A binder for this site must cover exposed hydrophobic side chains while also satisfying the polar side chains and backbone groups that lie among them. The site is a patch of strands and loops on an SH3 domain-containing protein from Planomonospora, and the binder is a nanobody.

Target sequence: MIFKRLAGTFTAAAIASGGFVALGTAATPAHAETVCAYKVRNVPSGNYLNVRRKPKKTSKVVDQIDPRYAVLGQCKLATANWRAVQGHKTITTGYVHKRYLKKVLKITR

Starting nanobody: QLQLVESGGGLVQAGGSMRLSCAASRSIYFDMMGWHRQAPGKQRELVAKIDIEGTGYADSVKGRFTISRDNTKNTVYLQMNSLKVEDTAVYYCAAADVNEFRNYWGQGTQVTVSS

A model of the two together, with the target as the first chain:
């Protein structure tokens, strides 16, 4: 079993997201905010999915995902194999390997 | 940047009710929002969470607490009913913003339940 429950809350590293190239501009408000919903896959029954501080397997676990519930995350991958997501246990952003997620919905506001 | 400001804490008798509010400085539509609590000598624990997909609760508060939000006011609420002395803690509002890849915390509000 590759997943462990993590107690505690961490501030995630800042990674810019959204539709802008330049930070701090107020001149382009036309972008709709989007997020994607995912089903969890490839996690054995009774286990949690670890959310990592950095997009690598050896990185510190900063949150966990309950596989019974949807996962909200960025629609684009953060790296080739890692997705930025909202964790379930401590409300912490972090990274999960894409093999554990299947996109099921794109949500636009 | 997101600021979270809690209000509504205080002293309440066991069996009583209390409503906490968390005002956010911008839209929280895409954020997973949560209420956490920390009792003296204990680890901070998630009490309730809400996002666009729904709500979730710790087993210790199911049926007694209700999380809700008003997206037009950018505010999250925790309605606490049938309060127990064990519910005494500092309560924190939290947000996970996956688009900015940041976590935000309020300063906390004390809830004290007297027997």
């Amino acid at each position: 079993m590759i997943f462990k429950r993590l107690a505690g809350t961490f501030t995630a590293a800042a990674i810019a997201s959204g539709g802008f190239v330049a930070l701090g501009t107020a001149a382009t408000p036309a972008h709709a905010e989007t997020v994607c919903a995912y089903k969890v896959r490839n996690v054995p029954s009774g286990n949690y999915l670890n959310v990592r501080r950095k997009p690598k397997k050896t990185s510190k676990v900063v949150d966990q995902i309950d596989p019974r519930y949807a996962v909200l995350g960025q629609c684009k991958l953060a790296t080739a194999n890692w997705r930025a997501v909202q964790g379930h246990k401590t409300i912490t952003t972090g990274y999960v390997h894409k093999r554990y997620l299947k996109k099921v919905l794109k949500i636009t506001r | 940047q997101l600021q979270l400001v809690e209000s509504g804490g205080g002293l309440v008798q066991a069996g009583g009710s209390m409503r906490l509010s968390c005002a956010a400085s911008r839209s929280i539509y895409f954020d997973m929002m949560g209420w956490h609590r920390q009792a003296p000598g204990k680890q901070r624990e998630l009490v309730a969470k809400i996002d666009i997909e729904g709500t979730g609760y710790a087993d210790s508060v199911k049926g007694r607490f209700t999380i809700s939000r008003d997206n037009t006011k950018n505010t999250v609420y925790l309605q606490m009913n049938s309060l127990k002395v064990e519910d005494t803690a500092v309560y924190y509002c939290a947000a996970a913003d996956v688009n900015e890849f940041r976590n935000y915390w309020g300063q906390g509000t004390q809830v004290t339940v007297s027997s």

Residues are numbered sequentially along each chain, without an antibody numbering scheme. All structures and binding outcomes here are computer predictions, not measurements. Each mutant is made from the running best and compared with it, beginning with the starting nanobody.

The first mutation is A94F, at the base of CDR3, where alanine only grazes target I91. It is predicted to destabilize the complex severely. The mutant has no reliable modelled pose, so its contacts are unknown, but a phenyl ring probably cannot fit where a methyl group sits.

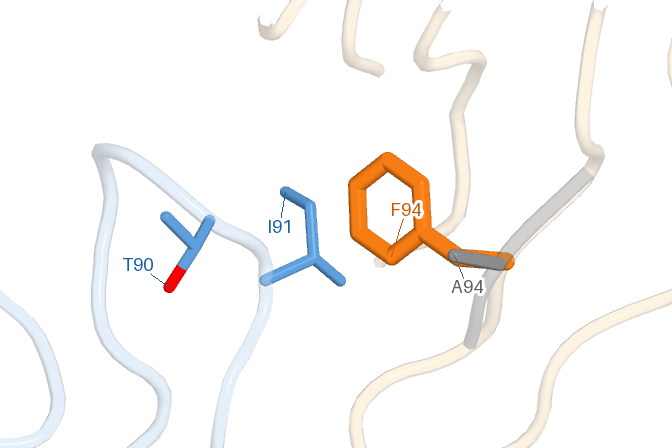
A94F is shown with the mutant laid onto the earlier pose, the old side chain in gray, the new one in orange and target T90 and I91 in blue. Throughout, dashed lines are the polar contacts of just the one model drawn; some don't hold up in repeat predictions, and the text doesn't count them.

N99Q lengthens a CDR3 side chain that hydrogen bonds to the backbone of target T34. The calculation strongly disfavors it and yields no trustworthy pose. Glutamine keeps the amide, so the likely issue is reach: an extra methylene could carry it past its backbone partner.

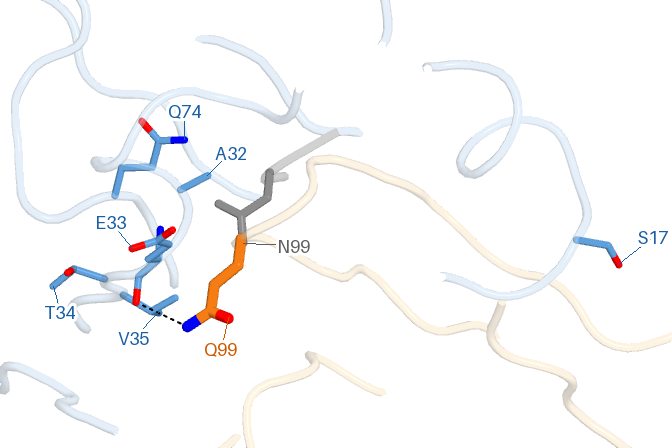
N99Q is shown with target residues including E33, T34, V35 and Q74.

F30E replaces a CDR1 ring that rests against two target stretches, E33 to V35 and I107 to R109. The modelled interaction gets much weaker. No dependable pose emerges, but a carboxylate would plausibly cover target V35 and I107 poorly and be repelled by target E33.

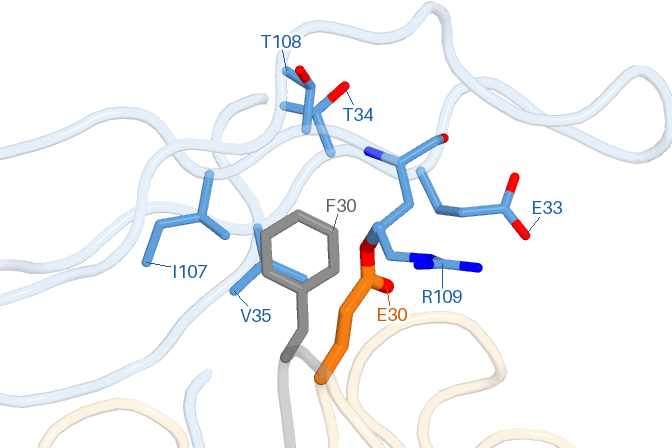
F30E is shown with target E33 to V35 and I107 to R109.

D97N turns an acid into an amide at a CDR3 position that lightly brushes target T93. The mutation is predicted to be helpful and enters the running best. Binder N97 and N99 both gain hydrogen bonds to target E33, while binder F30 loses its backbone bond to target Q86. A likely reason is that asparagine can donate a hydrogen bond to a carboxylate that aspartate would repel.

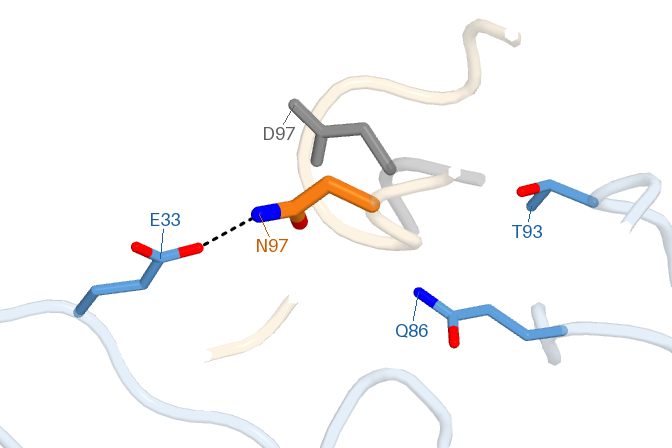
D97N is shown with target E33, Q86 and T93.

In CDR2, E53L replaces a glutamate that leans on target A70. This mutant outperforms the running best by a wide margin in silico and takes its place. Leucine contacts target A37, A70, V71 and L72, and binder V98 gains contact with target V35. The patch around the leucine is nonpolar, so it probably rewards a side chain that can be buried without stripping water from a charge.

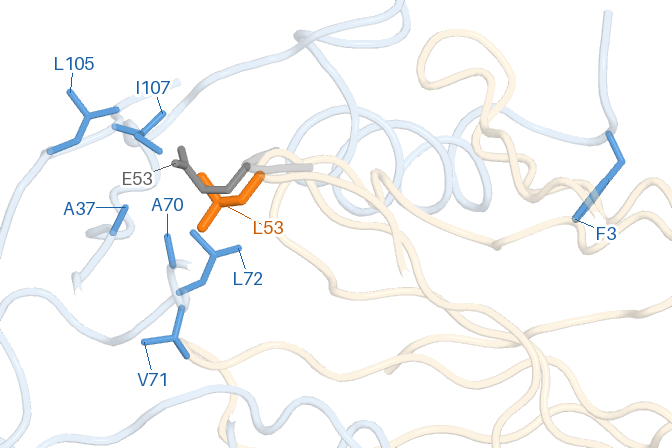
E53L is shown with target residues including A37, A70, V71 and L72.

N103F puts a ring in place of a CDR3 amide that hydrogen bonds to the backbone of target T93. The change is predicted to be harmless but brings no gain, and it is not kept. Phenylalanine lies against target I91, while binder A96 loses its backbone bond to target Q86. New nonpolar contact may offset the lost hydrogen bonds.

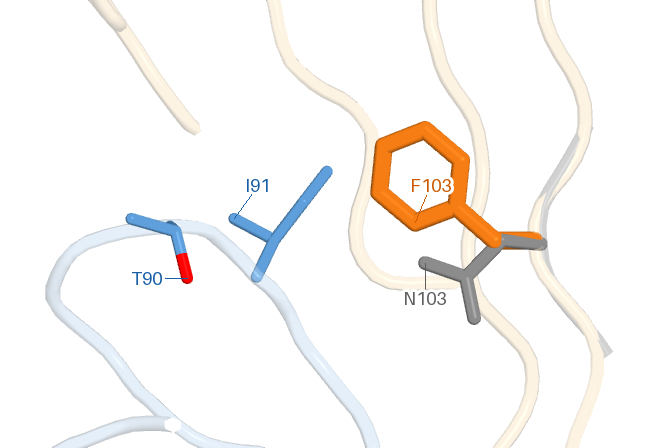
N103F is shown near target T90 and I91, with the old binder laid onto the new pose.

D31M alters a CDR1 residue in marginal contact with target Q86. The modelled interaction is about as strong as before, so aspartate stays. Methionine finds no lasting partner on the target, which suggests that this position contributes little.

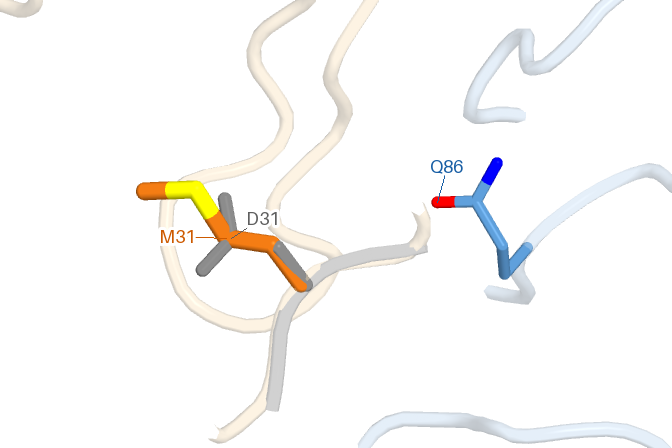
D31M is shown with target Q86.

A95F enlarges a CDR3 alanine that just reaches target I91. The calculation neither favors nor disfavors it, and the running best stands. The ring touches target I91 as faintly as the methyl group does. The same substitution is poorly tolerated next door at binder position 94, perhaps because neighboring side chains in an extended strand point in opposite directions.

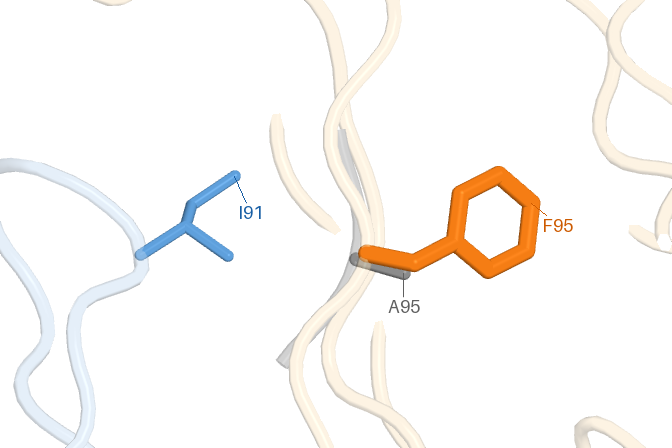
A95F is shown with target I91.

N103T offers a shorter polar side chain in place of the asparagine bonded to the backbone of target T93. Predicted stability is essentially unchanged, and asparagine is retained. The binder shifts, and threonine bonds to the backbone of target I91, so one hydrogen bond may be standing in for another.

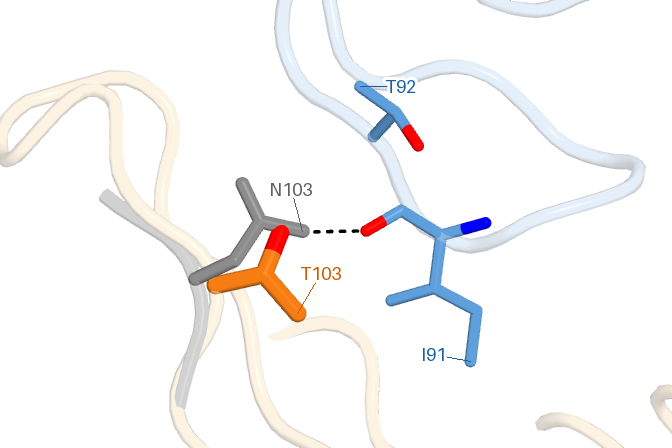
N103T is shown near target I91 and T92, with the old binder laid onto the new pose.

L53K and R102K come together. The leucine covers target A37 and A70 to L72, whereas the CDR3 arginine only skims target T93. The double mutant underperforms in silico and is set aside. In a shifted pose, binder K53 keeps target A70 and L72 but loses A37 and V71, while binder K102 remains peripheral. Returning a charge to the nonpolar patch is the likelier cause, though neither mutation is tested alone.

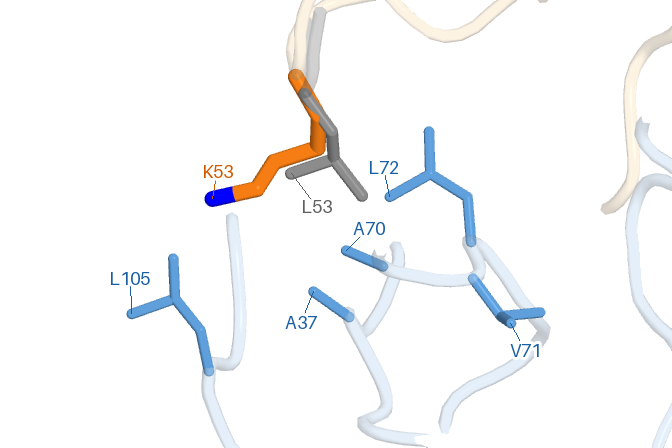
L53K is shown with target A37, A70, V71, L72 and L105.

F30N substitutes a small neutral amide for the ring lying on target E33, V35 and I107 to R109. It is predicted to be very harmful. The pose moves, and asparagine bonds to target E33 and touches V35 but no longer reaches the second stretch. Since both an acid and a neutral amide fare badly here, the ring's size and hydrophobic surface are probably what matter.

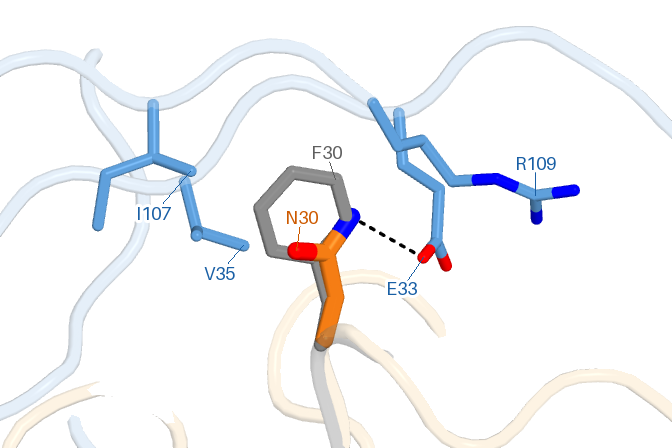
F30N is shown with target E33, V35, I107 and R109, with the old binder laid onto the new pose.

N103V exchanges the amide bonded to the backbone of target T93 for a small branched hydrocarbon. The mutant performs on a par with the running best in silico and is not carried forward. Valine makes only glancing contact with target I91. With no evident replacement for the hydrogen bond, the simplest reading of all three substitutions is that this bond adds little.

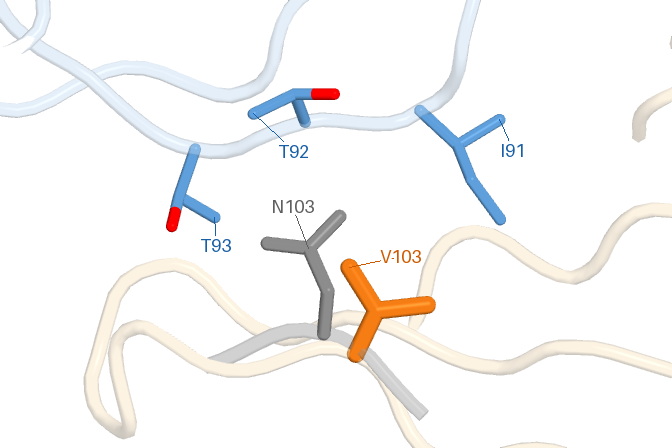
N103V is shown with target I91, T92 and T93.

V98S and F101N make two CDR3 residues smaller and more polar. Valine contacts target V35, G73, Q74 and A84 to Q86, and phenylalanine covers target A84 and T93 to Y95. The pair is predicted to stabilize the complex, and both join the running best. Binder S98 keeps the backbone bond to target Q74 and adds backbone and side-chain bonds to target Q86. Binder N101 bonds to target T93, and binder H36, in the framework, gains a bond to the backbone of target K89. Well-placed hydrogen bonds appear to outweigh the lost packing on this more polar surface, although the credit cannot be divided between the mutations.

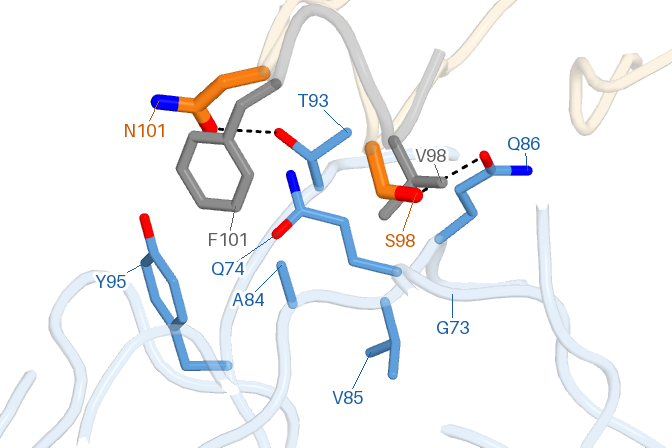
V98S and F101N are shown with target residues including Q74, A84, Q86, T93 and Y95.

S27T and N101S change a CDR1 serine at the fringe of target R109 and the asparagine bonded to target T93. The modelled interaction gets weaker, and neither is kept. Binder T27 stays at the fringe, while binder S101 loses the bond and scarcely meets target T93. Serine may be too short there, but the two effects are not separated, and bonds gained elsewhere, including one from binder N97 to target E33, complicate the explanation.

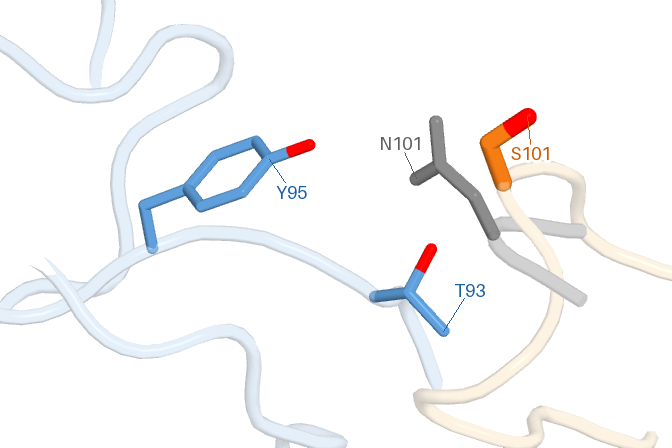
N101S is shown with target T93 and Y95.

I52L moves a branch point in a CDR2 side chain that touches target L72 and I107. The calculation is indifferent to it, so isoleucine remains. Leucine keeps only target I107, while contacts elsewhere are both gained and lost. These changes may roughly cancel.

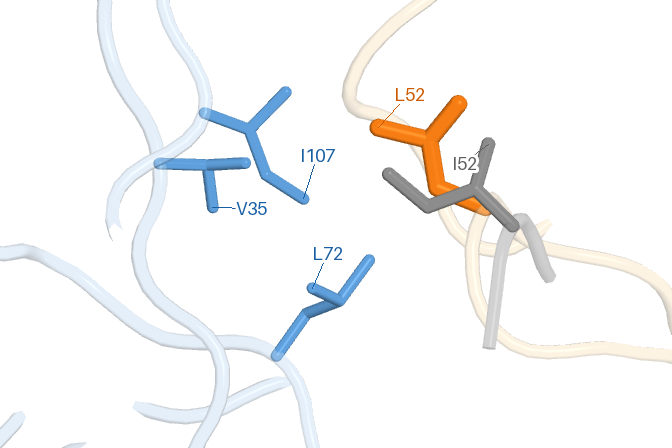
I52L is shown with target V35, L72 and I107.

S98N enlarges the serine that sits against target A84 to Q86 and bonds to target Q74 and Q86. The mutation is predicted to destabilize the complex. The binder shifts, and asparagine bonds to the backbone of target G73 and Q74 while giving up target Q86. Binder F30 and H36 also lose hydrogen bonds. Polarity alone seems insufficient, and the longer amide probably cannot adopt serine's geometry.

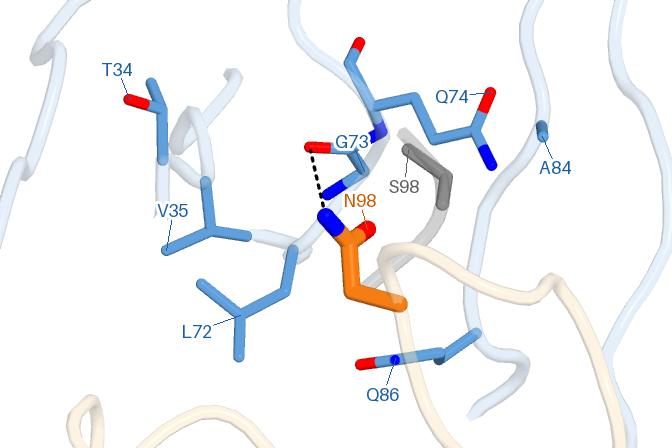
S98N is shown with target residues including V35, G73, Q74, A84 and Q86.

The best design overall carries E53L, D97N, V98S and F101N. It far outperforms the starting nanobody in silico, and its interface is predicted with confidence.

Final nanobody: QLQLVESGGGLVQAGGSMRLSCAASRSIYFDMMGWHRQAPGKQRELVAKIDILGTGYADSVKGRFTISRDNTKNTVYLQMNSLKVEDTAVYYCAAANSNENRNYWGQGTQVTVSS

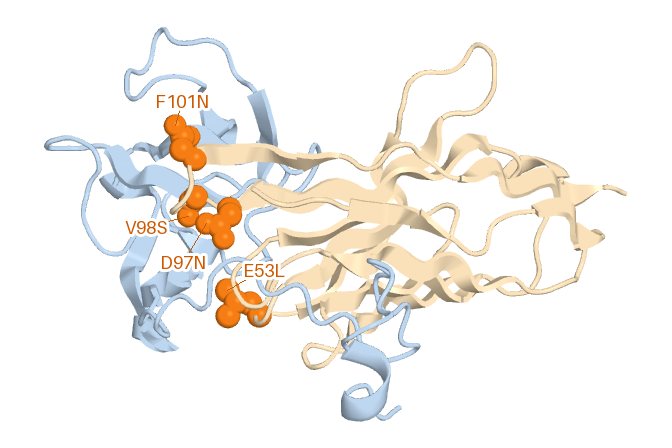
The whole final complex is shown with the target in pale blue, the binder in pale orange and the side chains that differ from the start as orange spheres.

For this target, the predictions favor two hydrophobic anchors on the binder: an aromatic ring at position 30, spanning target V35, I107 and R109, and a leucine at position 53 on the patch formed by target A37 and A70 to L72. Binder M32, H36, L46, A94 and A96 gather around target I91, and position 94 appears to need a small side chain.

Further along CDR3, the predictions favor compact, neutral polar residues of suitable length. These are asparagine at binder position 99 for the backbone of target T34, and serine at 98 together with asparagine at 101 for target Q86 and T93. Asparagine is also preferred to aspartate at 97, although its bond to target E33 is absent from the final model. Binder positions 31, 52, 95 and 103 accept the substitutions tried without predicted gain. The calculations argue against a charge at 53, a smaller polar residue at 30, bulk at 94, and a longer polar side chain at 98 or 99.